Side-chain swaps in an antibody Fv against a Pseudomonadaceae adenylate cyclase

The starting design is an antibody Fv that sits across a loop and the neighboring helices of its target, a Pseudomonadaceae adenylate cyclase, or possibly one domain of it.

Starting design: VH: QVQLVQSGAEVKKPGASVKVSCKAFGYTFTAHYIHWVRQAPGQGLEWVGWIDPLDGETNYAQKFQGRVTMTRDTSISTAYMELSRLRSDDTAVYYCARLNLRRLYFGIWGQGTMVTVSS VL: DIQMTQSPSSVSASVGDRVTIACRASESVRFDVNWYQQRPGKAPQLLIYAADKLHSGVPSRFSGSGSGTDFTLTINSLQPEDFATYYCQQLEDSPLTFGGGTKLEIK

Target: MQNAVEIQLQLPKPVAEALLTSLREELRQGLQLHWYDDRYRTVPAGLRSGRILTDYPALAGHKRTIGALQAALTAAQ

Backbone model:
């Protein structure tokens, strides 16, 4: 059994959309910050984002939350 | 023990779909991508694609685009690969494998699932 | 797509022999090549990663070399348990691709 924290929120749709946009930009910037570091630059580009996320739990959290928000917004239409 | 355990063999007719499961044990399921690789009888290995169990993001080889769907259920640490509109040349053993993202290799493989497509 | 061309497709050799298997990529894959061993009815098992790095638990008689487009796997003193099929694989670009395999048969 995974040691996980479950969170349930209701957000106004415009707030959820703005949060999604913000999280996407933060994830992009976070990956870009590390993209050419010595640890990552030799990792093939198609695998590099996954490799970076293994070292940065907050960025992995951004990615998970982006997925959840997108799914919730799609279901609300 | 880190391992991947796959569902049992399947026999299908052309035009049908098959869904193979791959249950992960002994590690944090959402922390590692699952790749799918197939092997036709007497043939080599062919990469099908991957899924990131964290958010369900997928990447498929172009050959399978439009016919393959990879999903997961994080509550039971299980990945799935569904292949639709089956043809006889889809007959193969289907493997799931975990990519080690630090060193870039497939170190953990499922036992394989034989899918036979015949009329 | 990057094709991996493996040669020979099969080889017959005796215990104690040195066996060399070649793999050529259709374009540079830098060092992003792995070698796997597959016994009949079993999943592949990793031998070599990053072209020349020995995976934990793999006997030292196995070695890999190469970079760019040309790679080799060498078995220095063939043992009976080495009877299997060997595959190279590139991880430089999607789709990930494997060589066609080399079946090693022991005389």
């Amino acid at each position: 059994m995974q040691n996980a924290v479950e969170i349930q929120l209701q957000l106004p749709k415009p707030v959820a959309e703005a949060l999604l946009t913000s999280l996407r930009e933060e994830l992009r910037q976070g990956l870009q910050l590390h993209w050419y570091d010595d640890r990552y630059r030799t990792v093939p580009a198609g695998l590099r984002s996954g490799r970076i996320l293994t070292d940065y739990p907050a960025l992995a959290g951004h990615k998970r939350t982006i997925g959840a928000l997108q799914a919730a917004l799609t279901a609300a239409q | 023990q880190v391992q991947l355990v796959q569902s049992g063999a399947e026999v299908k007719k052309p035009g049908a779909s098959v869904k193979v499961s791959c249950k992960a044990f002994g590690y944090t399921f959402t922390a590692h991508y699952i790749h799918w690789v197939r092997q036709a009888p007497g043939q080599g290995l062919e990469w099908v694609g991957w899924i990131d169990p964290l958010d369900g993001e997928t990447n498929y080889a172009q050959k399978f685009q439009g016919r393959v769907t990879m999903t997961r259920d994080t509550s039971i640490s299980t990945a799935y690969m569904e292949l639709s509109r089956l043809r006889s040349d889809d007959t193969a053993v289907y493997y799931c494998a975990r990519l080690n993202l630090r060193r870039l290799y497939f170190g953990i493989w499922g036992q394989g699932t034989m899918v036979t497509v015949s009329s | 797509d990057i094709q991996m061309t493996q040669s020979p497709s099969s080889v017959s050799a005796s215990v104690g022999d040195r066996v060399t298997i070649a793999c050529r990529a259709s374009e540079s894959v830098r060092f992003d090549v792995n070698w796997y061993q597959q016994r009949p009815g079993k999943a592949p098992q990793l031998l070599i990663y990053a072209a020349d790095k020995l995976h934990s638990g793999v006997p030292s008689r196995f070695s890999g070399s190469g970079s760019g487009t040309d790679f080799t796997l060498t078995i220095n003193s063939l043992q009976p348990e080495d009877f299997a099929t060997y595959y190279c694989q590139q991880l430089e670009d999607s789709p990930l691709t494997f060589g066609g395999g080399t079946k090693l048969e022991i005389k």

Numbering is sequential along each chain. Light CDR1 meets the target loop at Thr42 and Pro44, while heavy CDR3 lies along the target from Val43 to Asp55. Three acidic residues of heavy CDR2 form salt bridges with target Lys63. All structures here are predicted, and every outcome is computed from their interfaces rather than measured.

1. What happens with phenylalanine in place of light Leu91, a CDR3 residue that only grazes target Pro44 and Leu47? Predicted affinity falls sharply from that of the starting design. The mutant has no reliably modelled position on the target, so crowding by the ring is only a possible cause.

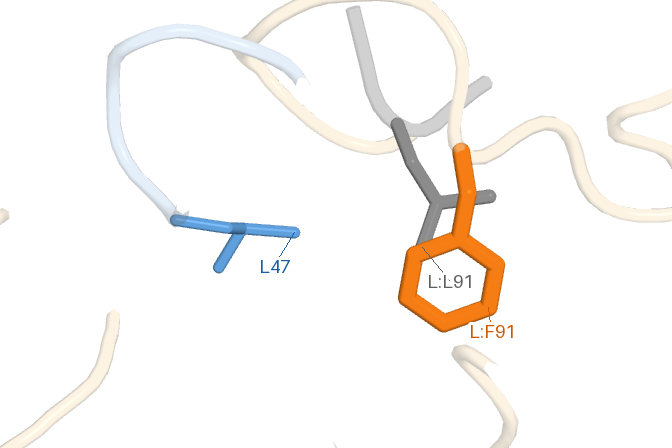
Phenylalanine (orange) in place of light Leu91 (gray), with target Leu47 (blue). Here and below, any dashes link polar atoms that lie close in one sampled model; some don't hold up in repeat predictions, and the text doesn't count them.

2. Light Arg30, in CDR1, hydrogen-bonds to the backbone of target Thr42. How does threonine fare in its place? This mutant is a far poorer predicted binder. It cannot be placed with confidence, but threonine is probably too short to reach that backbone.

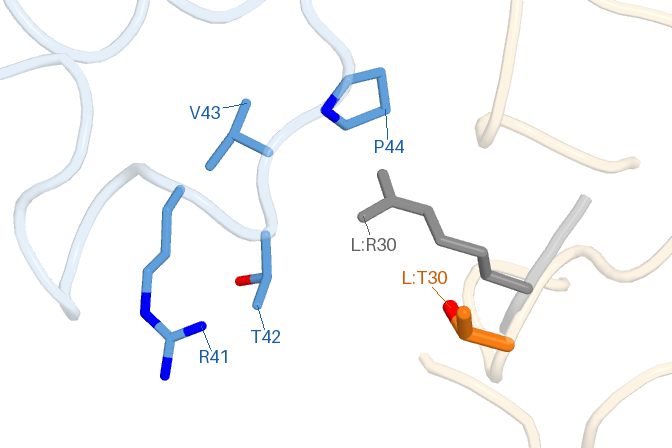
Threonine in place of light Arg30, with target Arg41, Thr42, Val43 and Pro44.

3. What about tyrosine in place of heavy Leu101, which rests against target Gly50, Arg51 and Thr54 from CDR3? The swap is computed to be unfavorable. Its binding geometry is uncertain, though a long aromatic side chain may fit badly so close to the helix.

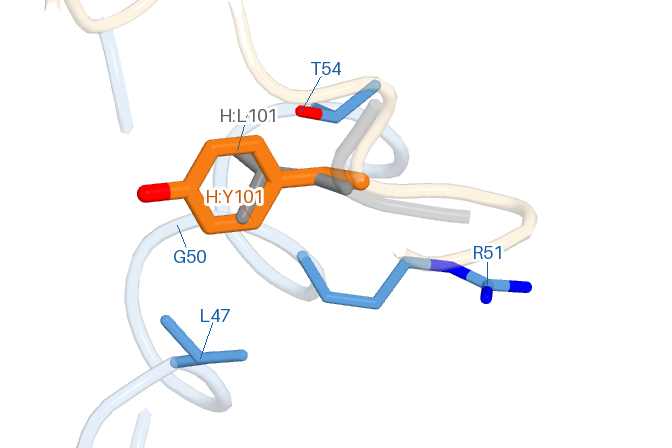
Tyrosine in place of heavy Leu101, with target Leu47, Gly50, Arg51 and Thr54.

4. What does methionine do in place of light Arg30, the hydrogen-bond partner of the target Thr42 backbone? Predicted affinity falls steeply, and no dependable arrangement of the complex emerges. Methionine is long and flexible but has no side-chain hydrogen-bond donor, which suggests that length alone is insufficient.

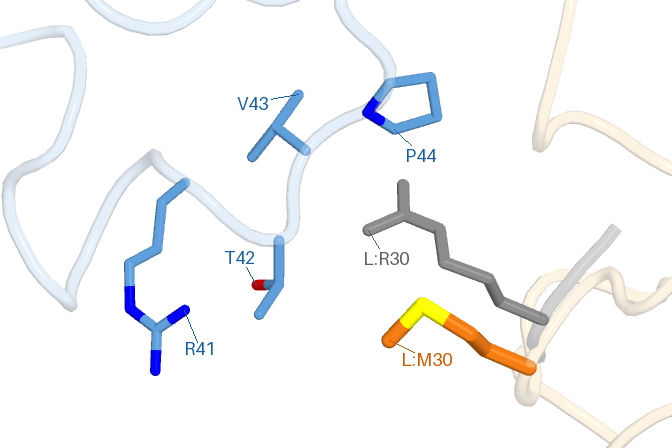
Methionine in place of light Arg30, with target Arg41, Thr42, Val43 and Pro44.

5. Heavy Leu101 touches target Gly50, Arg51 and Thr54. What follows from histidine in its place? The mutant is a better predicted binder and becomes the best design so far. Histidine touches only Gly50, while heavy Leu99 loses contact with target Leu47 and heavy Leu104 with target Pro44. These losses do not explain the gain, though a compact, flat ring may suit the helix surface that glycine leaves open.

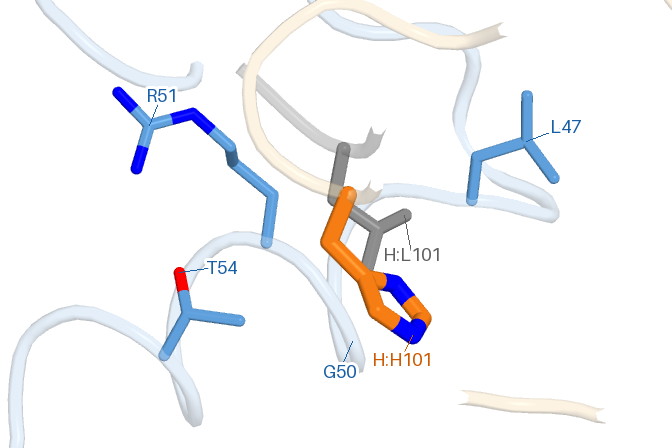
Histidine in place of heavy Leu101, with target Leu47, Gly50, Arg51 and Thr54.

6. With heavy His101 carried forward, light Leu91 lies against target Leu47. How does tyrosine do in its place? Predicted affinity falls. Tyrosine still meets Leu47, but light Asp32 loses contact with target Pro44, perhaps because the larger side chain nudges the loop away.

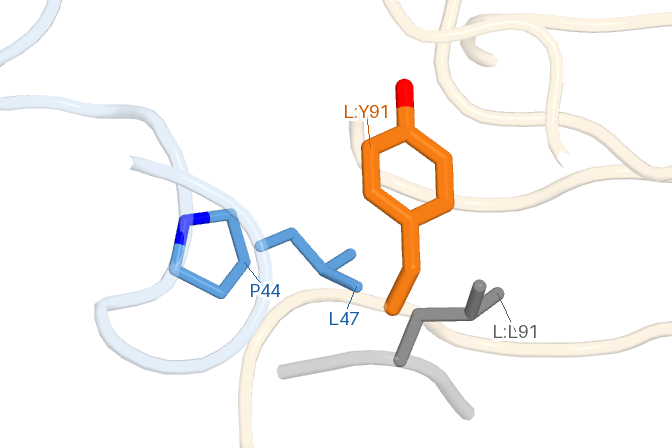
Tyrosine in place of light Leu91, with target Pro44 and Leu47.

7. What is the effect of aspartate in place of heavy Leu104, a CDR3 residue that also leans on target Leu47? The swap is computed to be strongly unfavorable. The mutant's contacts are unclear, but burying a charge beside a hydrophobic side chain is likely to be costly.

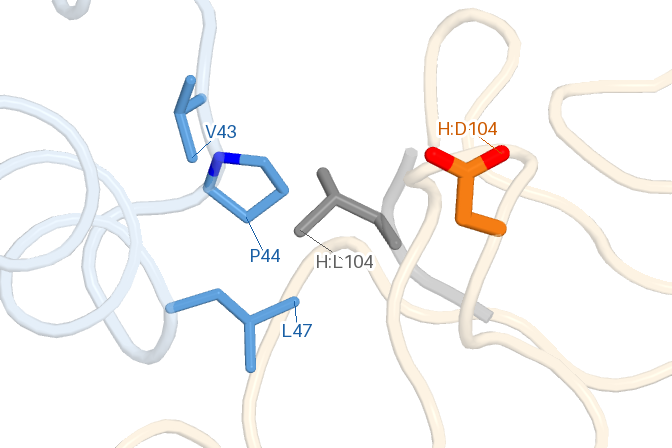
Aspartate in place of heavy Leu104, overlaid on the earlier design's pose, with target Val43, Pro44 and Leu47.

8. Heavy Thr28, in CDR1, has no consistent contact with the target. What does arginine do in its place? Predicted affinity is essentially unchanged, and the swap is not kept. Arginine finds no lasting partner either, so the position appears to lie outside the interface.

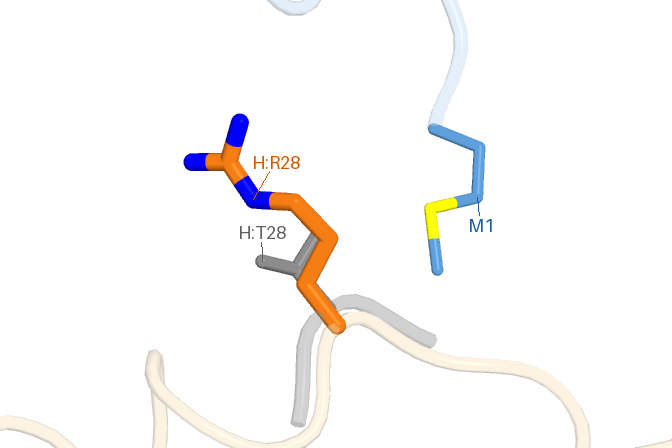
Arginine in place of heavy Thr28, with target Met1.

9. How does serine fare in place of heavy His101, whose ring covers target Gly50? The mutant is a much poorer predicted binder. Serine hydrogen-bonds to target Thr54, but that apparently cannot make up for the lost packing over Gly50.

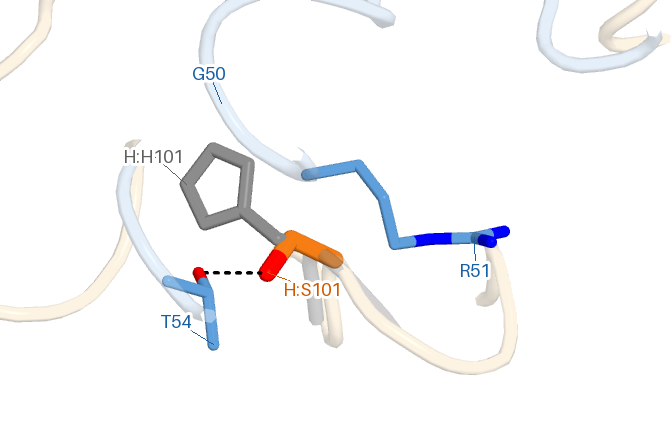
Serine in place of heavy His101, with target Gly50, Arg51 and Thr54.

10. What comes of leucine in place of light Arg30, which still bonds to the target Thr42 backbone? Predicted affinity falls a long way. How the mutant sits is unresolved, but a nonpolar side chain cannot supply that hydrogen bond, which may account for the loss.

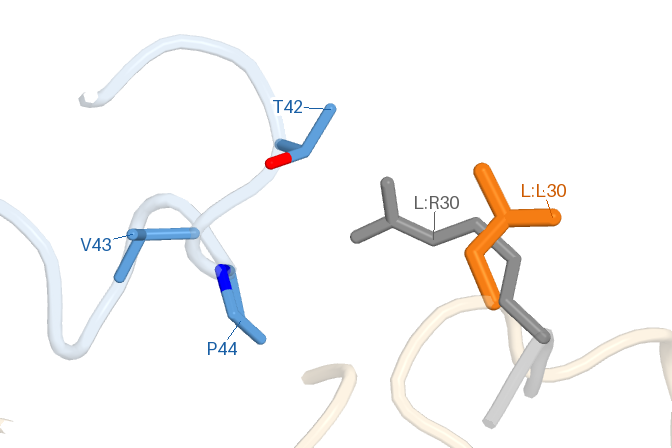
Leucine in place of light Arg30, overlaid on the earlier design's pose, with target Thr42, Val43 and Pro44.

11. Light Asp32, in CDR1, rests against target Pro44. What happens with glycine in its place? This swap is computed to be unfavorable. Glycine makes no regular contact, and light Arg30 loses its bond to the target Thr42 backbone. A side chain here probably helps seat CDR1 against the target loop.

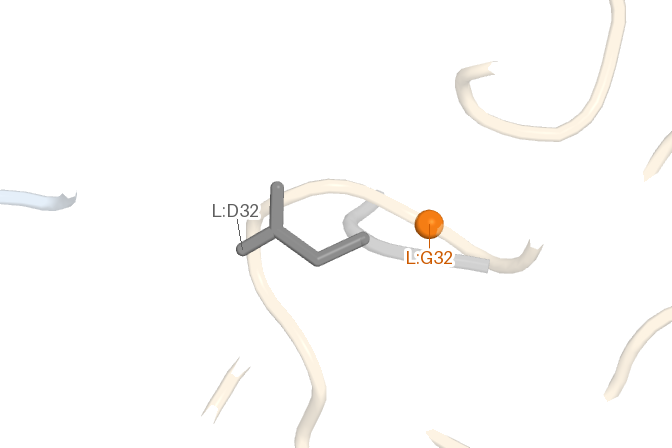
Glycine in place of light Asp32, with the old binder overlaid on the new pose and no target residue near enough to draw.

12. How does histidine do in place of light Arg30, the donor to the target Thr42 backbone? The result is a far poorer predicted binder. The new side chain does not consistently reach the target, although heavy His101 gains a hydrogen bond to the target Gly50 backbone. Histidine can donate a hydrogen bond, so it may be arginine's reach that is missing.

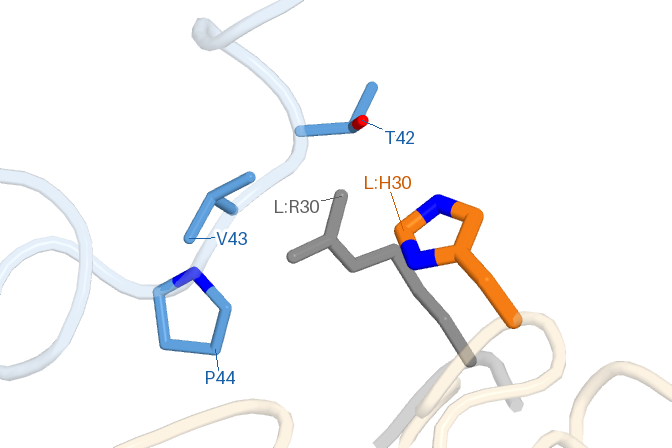
Histidine in place of light Arg30, with target Thr42, Val43 and Pro44.

13. What about histidine in place of light Asp32, which touches target Pro44? Predicted affinity rises sharply, and the swap joins heavy His101 in the best design so far. Light His32 keeps the Pro44 contact and adds a hydrogen bond to the target Thr42 backbone. Its likely advantage is a ring that can both lie against proline and donate to a carbonyl, which charged aspartate cannot do.

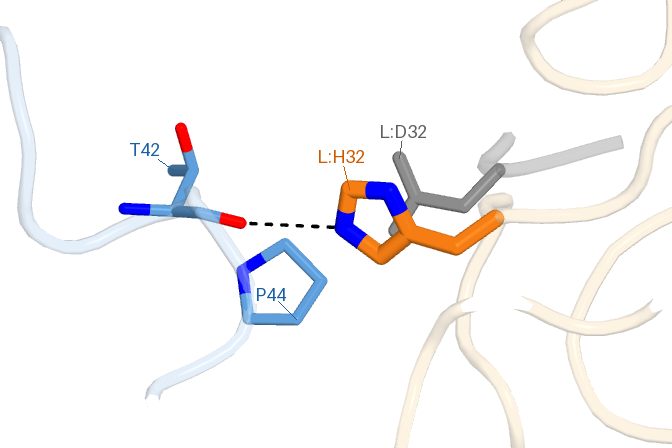
Histidine in place of light Asp32, with target Thr42 and Pro44.

14. Light Leu91 still meets target Leu47. What does tryptophan do in its place? The swap is computed to be highly unfavorable. Tryptophan touches target Pro44 instead, and target Leu47 trades its contact with heavy Leu104 for one with heavy Tyr33. The bulky ring seems to disturb the hydrophobic cluster, consistent with the results for phenylalanine and tyrosine.

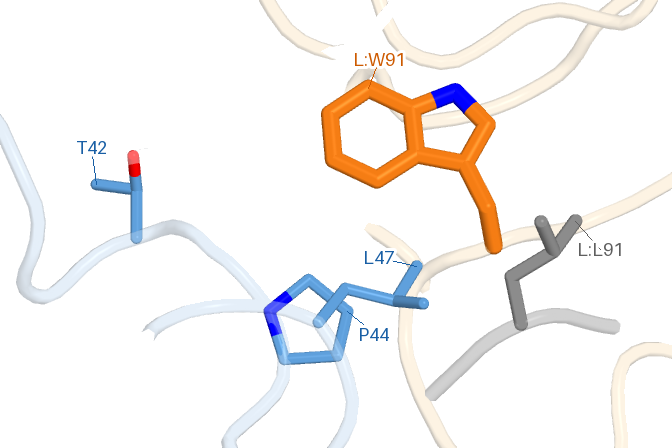
Tryptophan in place of light Leu91, with target Thr42, Pro44 and Leu47.

15. What follows from phenylalanine in place of heavy Thr30, a CDR1 residue with no regular target partner? The mutant is about as good a predicted binder as the best design so far, which stays as it is. The ring makes no lasting contact, so its extra surface presumably goes unused.

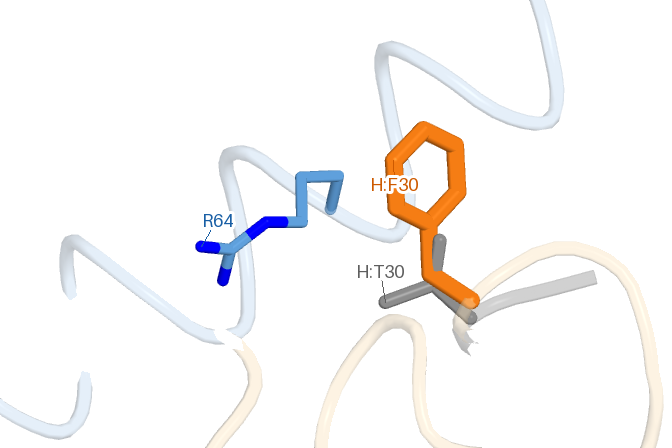
Phenylalanine in place of heavy Thr30, with target Arg64.

16. Heavy Leu54, in CDR2, lies against target Ala60, Lys63 and Arg64. How does alanine fare in its place? Predicted affinity rises, and the swap is kept. Alanine touches only Arg64. Heavy Thr30 now meets target Arg64, heavy Asp52 packs against target Lys63, and heavy Arg102 gains a backbone hydrogen bond with target Arg51. Heavy Arg72 is no longer close to the like-charged target Arg64. The smaller side chain may let the Fv settle differently, outweighing the loss of a contact between heavy His101 and target Thr54 and of the bond from light Arg30 to target Thr42.

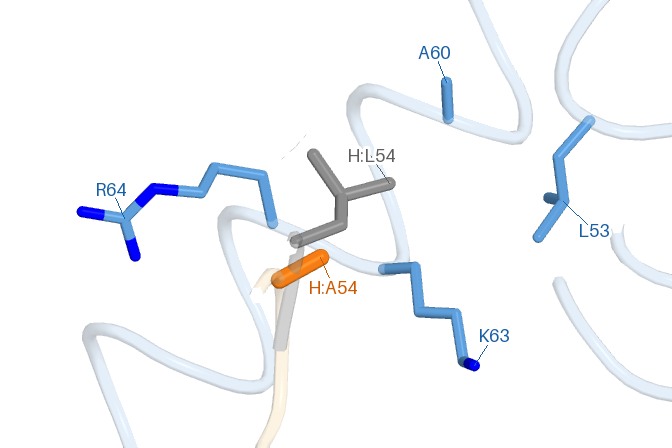
Alanine in place of heavy Leu54, with target Leu53, Ala60, Lys63 and Arg64.

The best design overall carries heavy Ala54, heavy His101 and light His32. It is a far better predicted binder than the starting design, and its interface is modelled with confidence.

Final design: VH: QVQLVQSGAEVKKPGASVKVSCKAFGYTFTAHYIHWVRQAPGQGLEWVGWIDPADGETNYAQKFQGRVTMTRDTSISTAYMELSRLRSDDTAVYYCARLNHRRLYFGIWGQGTMVTVSS VL: DIQMTQSPSSVSASVGDRVTIACRASESVRFHVNWYQQRPGKAPQLLIYAADKLHSGVPSRFSGSGSGTDFTLTINSLQPEDFATYYCQQLEDSPLTFGGGTKLEIK

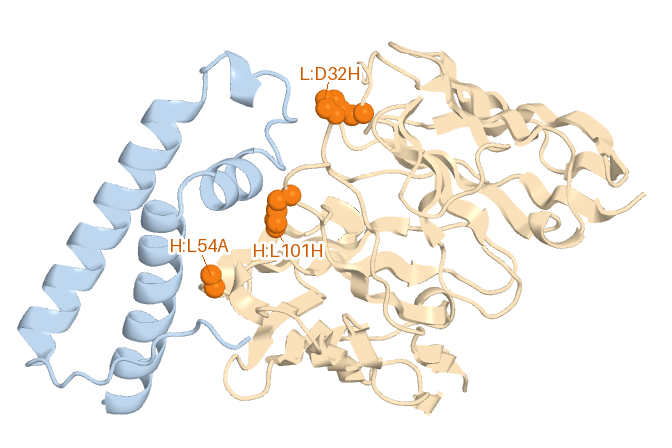
The final complex, with the target in pale blue, the binder in pale orange and the side chains that differ from the start as orange spheres.

At the target loop, the predictions favor hydrogen-bond donors that reach the backbone. In the final design, light Arg30 bonds to the backbone of target Arg41 and touches Thr42, while light His32 bonds to the Thr42 backbone and rests on Pro44. Target Leu47 appears best served by medium-sized aliphatic partners, the leucines at light 91 and heavy 104.

Along the helices, the predictions favor a compact ring at heavy 101 over target Gly50 and a small side chain at heavy 54 beside target Arg64. Heavy Asp52, Asp55 and Glu57 form salt bridges with target Lys63, heavy Arg102 pairs with target Asp55, and heavy Tyr33 touches target Gly50, though no mutant tests these binder residues.

The predictions argue against aromatic bulk at light 91, an acid at heavy 104, serine or tyrosine at heavy 101, glycine at light 32, and shorter or nonpolar replacements for light Arg30. The larger side chains tried at heavy 28 and 30 bring no predicted gain.